Interviewer: An arginine on a strand of the target meets the binder through both a salt bridge and hydrogen bonds. That target is a putative bacterial toxin of the PIN family, from a toxin-antitoxin system, and the binder is a nanobody, numbered sequentially along its chain.

The target sequence: MKGLGVVLDTNCLVSALIFSSGRLSWLRLSWQRGVIVPVVCGETIRELMRVLAYPKFRLEKKEIESLLGEFLPWARMVKLFVPVDELEFLRDRDDAVFIHLARQAGAEFLVSGDRHLLKLKGLVPEVIILSPSELQNELR

The starting nanobody: QLQLVESGGGLVQAGGSLRLSCTASGSTDSMGWFRQGPGKEREFVAVIIFLIGSIYYVDSVKGRFTISRDNAKNTLYLQMNSLKSEDTAVYYCAARGSDGSFGYYWGKGTRVTVSS

Here is the predicted structure of the unmutated complex.
């Protein structure tokens, strides 16, 4: 079985991991039950670790490791290569890594609440870009 | 199609040890162990992600279980020490194939029963 591969942007992951009863707690249950398979690469994992270490979250190193241990066993890690056919409008965008990951891995969806990514719906035909609420509706 | 064959399950007294093995028929990107206790959902136990060399354990087994791999034999091991009755479950080997699929391939499972 191929599984439903999903790239989640960093804010979605942070929200799902830190706020266990929050708006995105259903997302955590979704990967724990195998409904979705989160797709990651070294670059997106490093970004997740950096954001989890922000002082405002008040997480010790061992707490960050525990949160990663609740996520990474359910995720599929792939190696990201520099794309030869880079889309011109993605050049030099900070959030392009999520699009490149979704395209290269063949993920079903890229999920983000960021309006800049959501504006790309339909412009990257290999990637279906959804908001978190739109993904929740797809999983029903 | 990747096949996984587990062995090593059995009946053991609390405090005892058991070693599980899982042999994969092909190339894998990660391998791990999950378990399903009576009336419970399947839960994560331990995984090795080969790409980054990282090992993760569920908190309830840290310090008691050790996951390892013999690359030459394409075989994954789970050394289970200081076993508790709560460890009673069917243990499943799981692997990510190198074939681009997103889900885990699963073995048939091997039963571990810990008597008190």
């Amino acid at each position: 079985m191929k599984g439903l591969g999903v790239v989640l942007d960093t804010n979605c992951l942070v929200s799902a991991l830190i706020f266990s009863s929050g708006r995105l707690s259903w997302l955590r249950l979704s990967w724990q039950r195998g409904v979705i398979v989160p797709v990651v690469c070294g670059e997106t994992i490093r970004e997740l670790m950096r954001v989890l270490a922000y002082p405002k979250f008040r997480l010790e190193k061992k707490e960050i490791e525990s949160l990663l241990g609740e996520f990474l066993p359910w995720a599929r890690m792939v190696k990201l290569f520099v794309p030869v056919d880079e889309l011109e409008f993605l050049r030099d965008r900070d959030d392009a890594v999520f699009i490149h990951l979704a395209r290269q891995a063949g993920a079903e969806f890229l999920v983000s609440g960021d309006r800049h990514l959501l504006k790309l719906k339909g412009l990257v035909p290999e990637v279906i870009i959804l908001s978190p609420s739109e993904l929740q509706n797809e999983l029903r | 199609q990747l096949q996984l064959v587990e062995s090593g399950g059995g009946l053991v007294q609390a405090g005892g040890s058991l070693r599980l093995s899982c042999t994969a028929s092909g190339s894998t990107d990660s391998m791990g162990w999950f378990r399903q206790g009576p009336g419970k959902e399947r839960e994560f136990v331990a995984v090795i992600i080969f790409l980054i060399g990282s090992i993760y354990y569920v908190d309830s087994v840290k310090g008691r279980f050790t996951i390892s791999r013999d690359n030459a034999k394409n075989t994954l091991y789970l050394q289970m020490n200081s076993l508790k009755s709560e460890d009673t479950a069917v243990y499943y080997c799981a692997a990510r194939g190198s074939d681009g699929s997103f889900g885990y391939y699963w073995g048939k499972g091997t039963r571990v029963t810990v008597s008190s």

What are your answers based on?

Designer: The structures, and whether a change helps, harms or preserves binding, are all computed rather than measured.

Interviewer: The binder's Tyr56 rests on the target's helical Gly69 and Leu72, and its Ser101 backbone hydrogen-bonds to target Arg76. By your best estimate, does Y56L with S101G strengthen, weaken or preserve binding?

Designer: Strengthens, by this estimate, making this variant the incumbent, our best so far. Leu56 touches target Leu72 and Pro73, while Gly101 only grazes Arg76. Binder Asp59 gains a hydrogen bond to target Ser66, and binder Phe44 leaves target Trp74. This variant alone cannot apportion the credit.

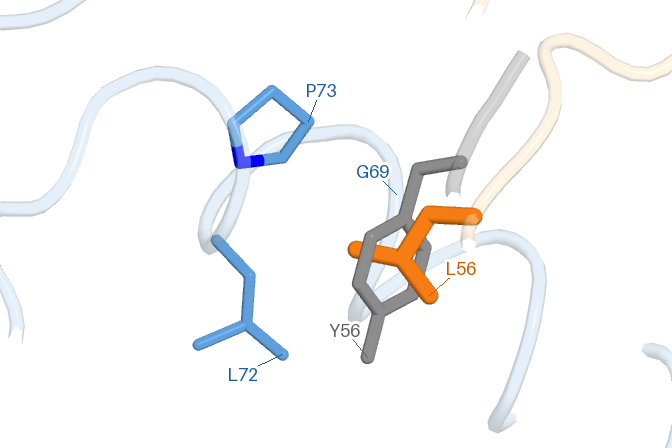
Y56L, with the old side chain gray, the new one orange, and target Gly69, Leu72 and Pro73 blue. Only one of the repeated predictions is pictured each time, with dashes for its possible hydrogen bonds; some don't hold up in repeat predictions, and the text doesn't count them.

Interviewer: Does L56Y, replacing that leucine on target Leu72 and Pro73, weaken or strengthen the association?

Designer: Weakens it, in the prediction. Tyr56 reaches target Leu68, Gly69 and Leu72 but misses Pro73. I infer that leucine fits better against the proline ring.

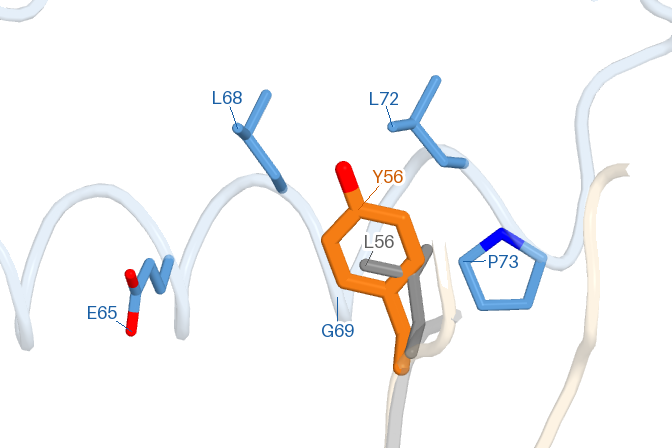
L56Y beside target Leu68, Gly69, Leu72 and Pro73.

Interviewer: Binder Gly101 hardly meets target Arg76. How does G101S alter recognition?

Designer: Predicted recognition improves. The backbone hydrogen bond to Arg76 returns, perhaps because serine restrains the loop more than flexible glycine does. The new incumbent differs from the start only by Y56L.

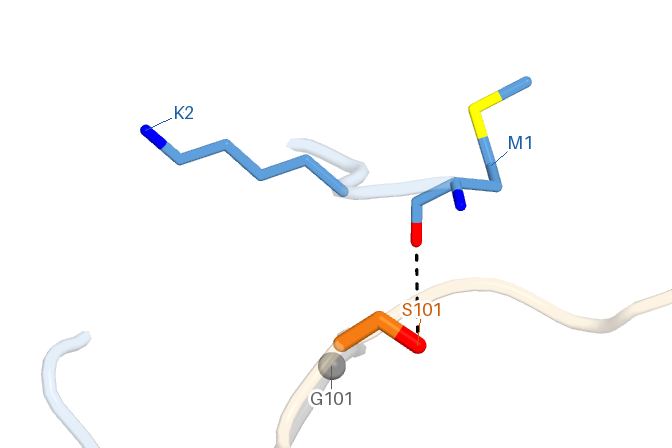
G101S near target Met1 and Lys2.

Interviewer: Binder Tyr104 hydrogen-bonds to the backbone of target Pro73. Would ordering Y104L give me a better binder?

Designer: No, a far worse one is predicted. Leu104 makes no lasting contact, although binder Phe44 picks up target Gly69. Leucine lacks tyrosine's reach and hydroxyl, which probably explains the loss.

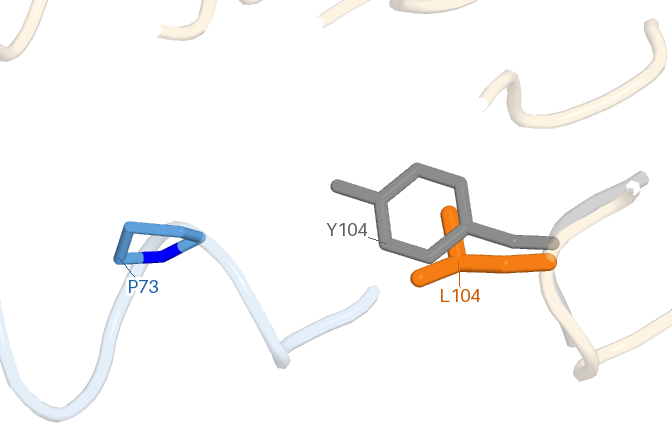
Y104L beside target Pro73.

Interviewer: Binder Val47 has no stable contact here. Binder Phe102 lies against target Gly5, Val37, Val39 and Ala105 through Ala107, with a backbone bond to Lys2. Does the V47M, F102W variant hold on more tightly?

Designer: Seemingly not; its computed grip loosens greatly. No reliable bound arrangement emerges, so contacts cannot explain it. Either larger side chain might crowd the interface.

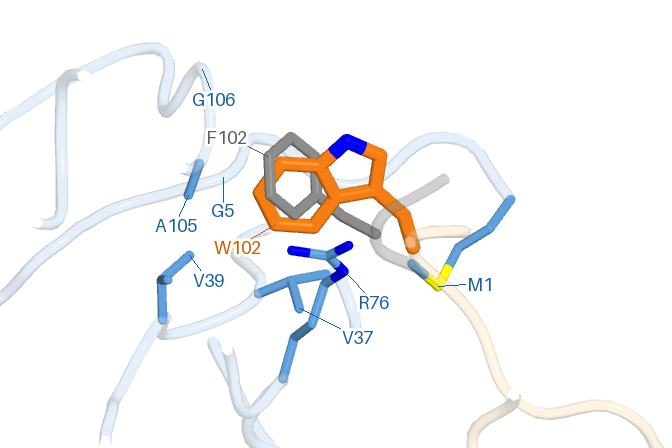
F102W among target Gly5, Val37, Val39 and Ala105.

Interviewer: Binder Leu51 touches the target's strand at Met77 and Val78, and Tyr104 has its bond to target Pro73. Is L51M with Y104F worse than the incumbent?

Designer: Yes, it is predicted to be worse. Met51 adds target Lys79, and Phe104 leans on target Trp74 without the hydrogen bond. I suspect the missing hydroxyl, as with Y104L, though methionine could contribute.

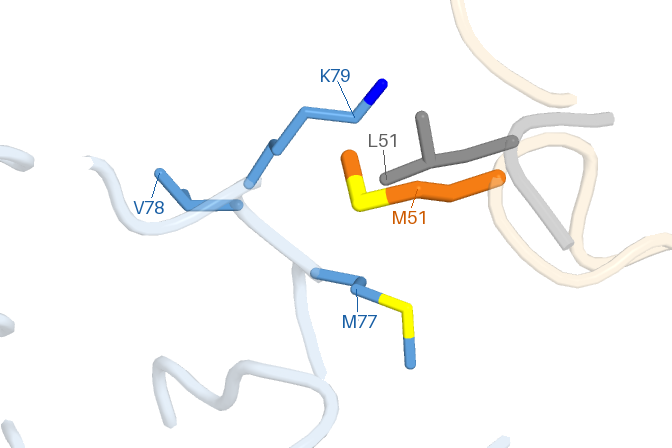
L51M alongside target Met77, Val78 and Lys79.

Interviewer: Binder Arg96 hydrogen-bonds to the target backbone at Trp74 and Ala75 and lies against Arg76, while binder Tyr104 bonds to neighbouring Pro73. What is your estimate for R96V with Y104W?

Designer: Binding weakens sharply, by this estimate, and the nanobody cannot be placed with confidence. Both changes remove groups that bond to the target backbone, a plausible but unconfirmed cause.

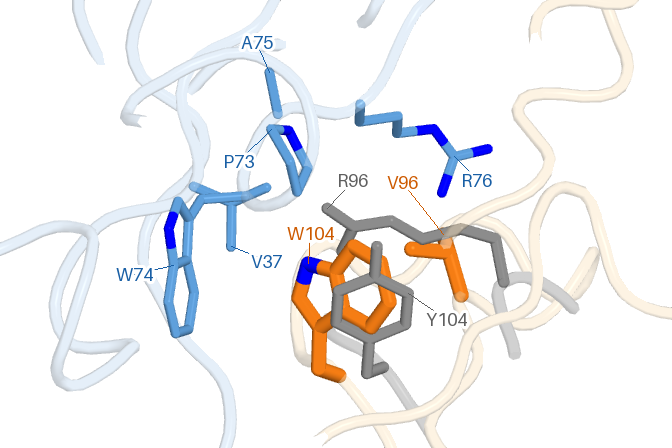
R96V and Y104W near target Pro73, Trp74, Ala75 and Arg76.

Interviewer: Binder Ser30 has no consistent partner, and Arg96 keeps those contacts with target Trp74 through Arg76. Does S30Q with R96F weaken or strengthen the association?

Designer: Strengthens it, as modelled, and both changes enter the incumbent. Gln30 hydrogen-bonds to the backbone of target Ala75, Phe96 covers target Val37, Ala75 and Arg76, and binder Phe44 gains target Gly69. Glutamine may take over the backbone bonding while phenylalanine adds nonpolar packing and removes a positive charge beside Arg76. Their contributions cannot be separated.

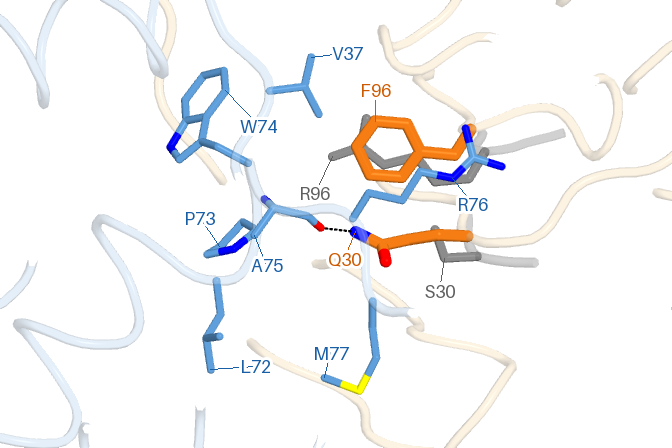
R96F and S30Q with target Val37, Trp74, Ala75 and Arg76.

Interviewer: Binder Leu56 sits on target Leu72 and Pro73, and binder Tyr104 bonds to that proline's backbone. How does L56W with Y104R alter recognition?

Designer: Recognition worsens in the prediction. Yet Trp56 adds target Leu68 and Gly69, Arg104 keeps the backbone bond, and binder Gln30 and Phe102 gain target Met77 and Ala105, respectively. The contacts do not explain this result.

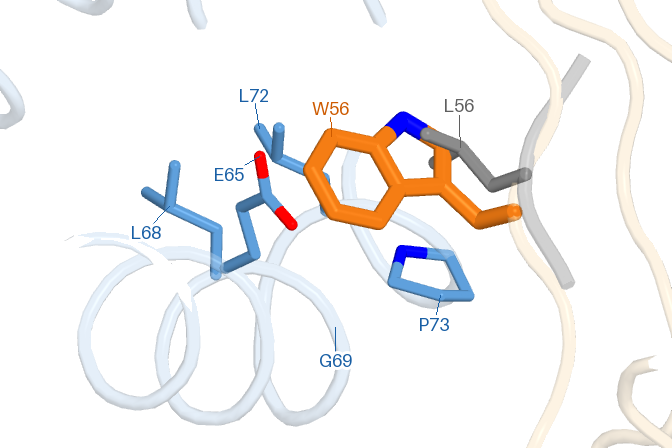
L56W against target Leu68, Gly69, Leu72 and Pro73.

Interviewer: Binder Ile52 just brushes target Met77, and the binder's Gly97 backbone bonds to target Arg76. Would ordering I52L with G97A give me a better binder?

Designer: No, an equivalent one is expected, so the incumbent stays. Leu52 settles against Met77, and Ala97 keeps the bond, which presumably tolerates an added methyl group because it uses the backbone.

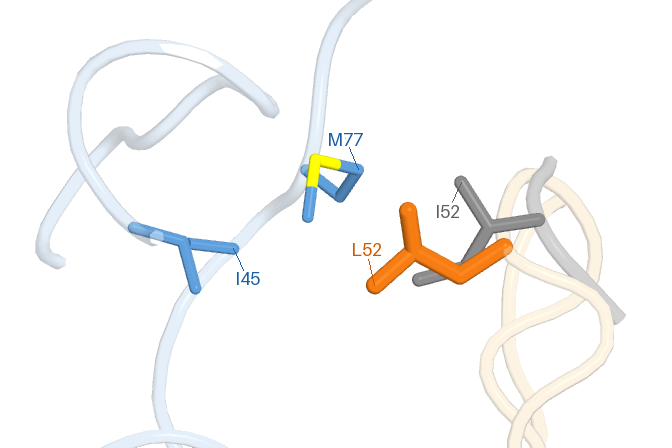
I52L near target Ile45 and Met77.

Interviewer: Binder Phe102 now contacts target Gly5, Val37, Val39, Gly106 and Ala107. Does the F102N variant hold on more tightly?

Designer: Seemingly not; its predicted grip loosens. Asn102 keeps Gly5 and hydrogen-bonds to target Arg76 but gives up the rest. A small polar amide apparently cannot replace a ring on this nonpolar patch.

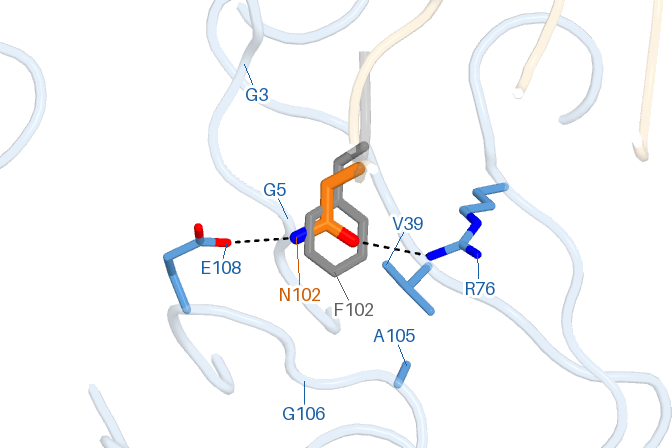
F102N with target Gly5, Val39, Arg76 and Gly106.

Interviewer: Binder Gln30 bonds to target Ala75, and the binder's Ser101 backbone to target Arg76. Is Q30M with S101W worse than the incumbent?

Designer: Yes, far worse by computation, with no dependable complex to inspect. Methionine cannot donate glutamine's hydrogen bond, and tryptophan might disturb the loop, but both explanations are conjecture.

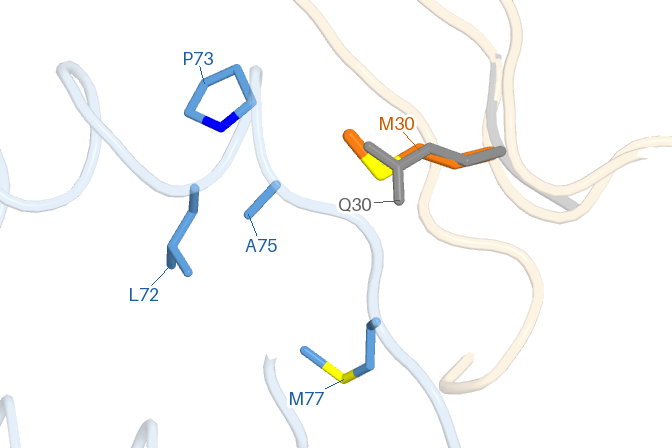
Q30M, with the variant laid onto the earlier design's pose, near target Pro73, Ala75 and Met77.

Interviewer: Binder Phe96 rests on target Val37, Ala75 and Arg76, the last also partnering binder Ser101. Could you estimate what F96W with S101W does to binding?

Designer: Weakens it, by this estimate. Trp96 keeps that packing and bonds to Ala75's backbone, while binder Gln30 loses its bond there. Trp101 trades the Arg76 bond for contact with target Lys2. Binder Phe102 gains a backbone bond to target Gly3 and touches Arg76, but the lost bonds may matter more.

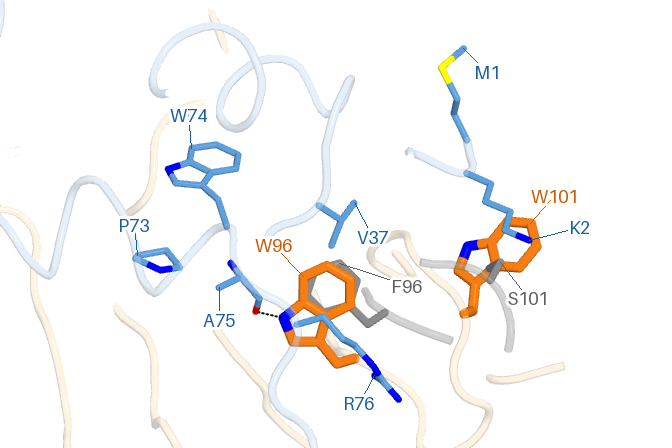
F96W and S101W with target Lys2, Val37, Ala75 and Arg76.

Interviewer: Binder Val47 now touches target Pro73, and binder Leu56 spans that proline and Leu72. Does V47Y with L56I weaken or strengthen the association?

Designer: Weakens it greatly, as modelled. Tyr47 still meets Pro73, Ile56 retains only Leu72, and binder Gln30 gains contacts with target Arg76 and Met77. Tyrosine's bulk or isoleucine's branching near the backbone may shift how the nanobody sits.

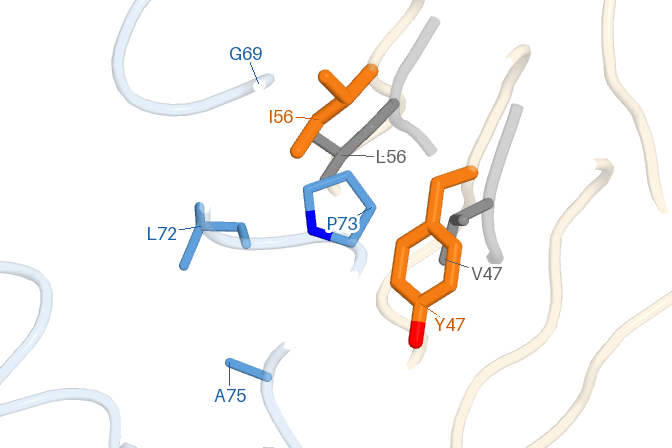
L56I and V47Y around target Gly69, Leu72 and Pro73.

Interviewer: With binder Leu56 on target Leu72 and Pro73, and binder Phe102 on the target's patch around Val37 and Val39, how does L56Y with F102Y alter recognition?

Designer: Predicted recognition worsens. Tyr56 again exchanges target Pro73 for Gly69. Tyr102 keeps most of the patch, losing target Ala107 but touching Arg76 and bonding to Ala105's backbone. Since L56Y is unfavorable alone, Tyr102 need not be at fault.

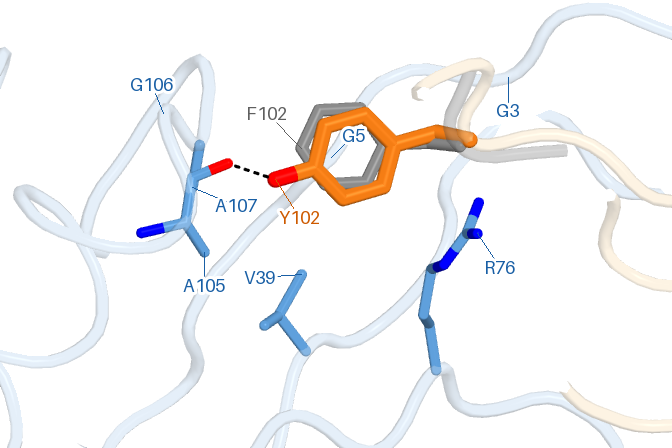
F102Y among target Gly5, Val39, Arg76, Ala105 and Ala107.

Interviewer: Which design comes out best overall?

Designer: The incumbent carrying S30Q, Y56L and R96F. It is predicted to bind far better than the start, with a confidently modelled interface.

Its sequence: QLQLVESGGGLVQAGGSLRLSCTASGSTDQMGWFRQGPGKEREFVAVIIFLIGSILYVDSVKGRFTISRDNAKNTLYLQMNSLKSEDTAVYYCAAFGSDGSFGYYWGKGTRVTVSS

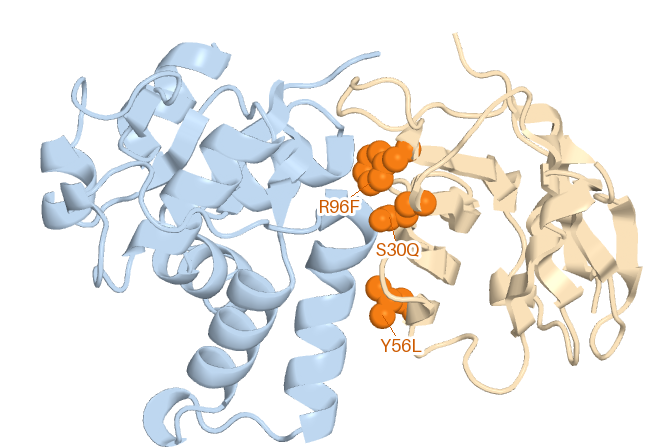
The whole final complex, with the target pale blue, the binder pale orange, and the side chains that differ from the start as orange spheres.

Interviewer: What does this target want from a binder?

Designer: The predictions favor well-fitted nonpolar side chains combined with hydrogen bonds to the target's exposed backbone. For packing, that means leucine at binder position 56 against target Leu72 and Pro73, and phenylalanine at 102 on the patch around target Val37 and Val39. For bonding, it means tyrosine at 104 reaching target Pro73, and glutamine at 30 reaching target Ala75, the latter favored together with phenylalanine at 96.

Target Arg76 is held by the binder's Asp29 salt bridge and its backbone at 97 and 101, where Ser101 is preferred to glycine. Binder Glu41 pairs with target Arg33, and binder Phe34, Phe44 and Ile49 add packing, though no variant tests these or Asp29.

The predictions discourage aromatic rings at 56, a small polar residue at 102 and replacing Tyr104. Every variant introducing tryptophan also fares worse, though always with a second change. On this surface, gaining contacts does not reliably improve predicted binding.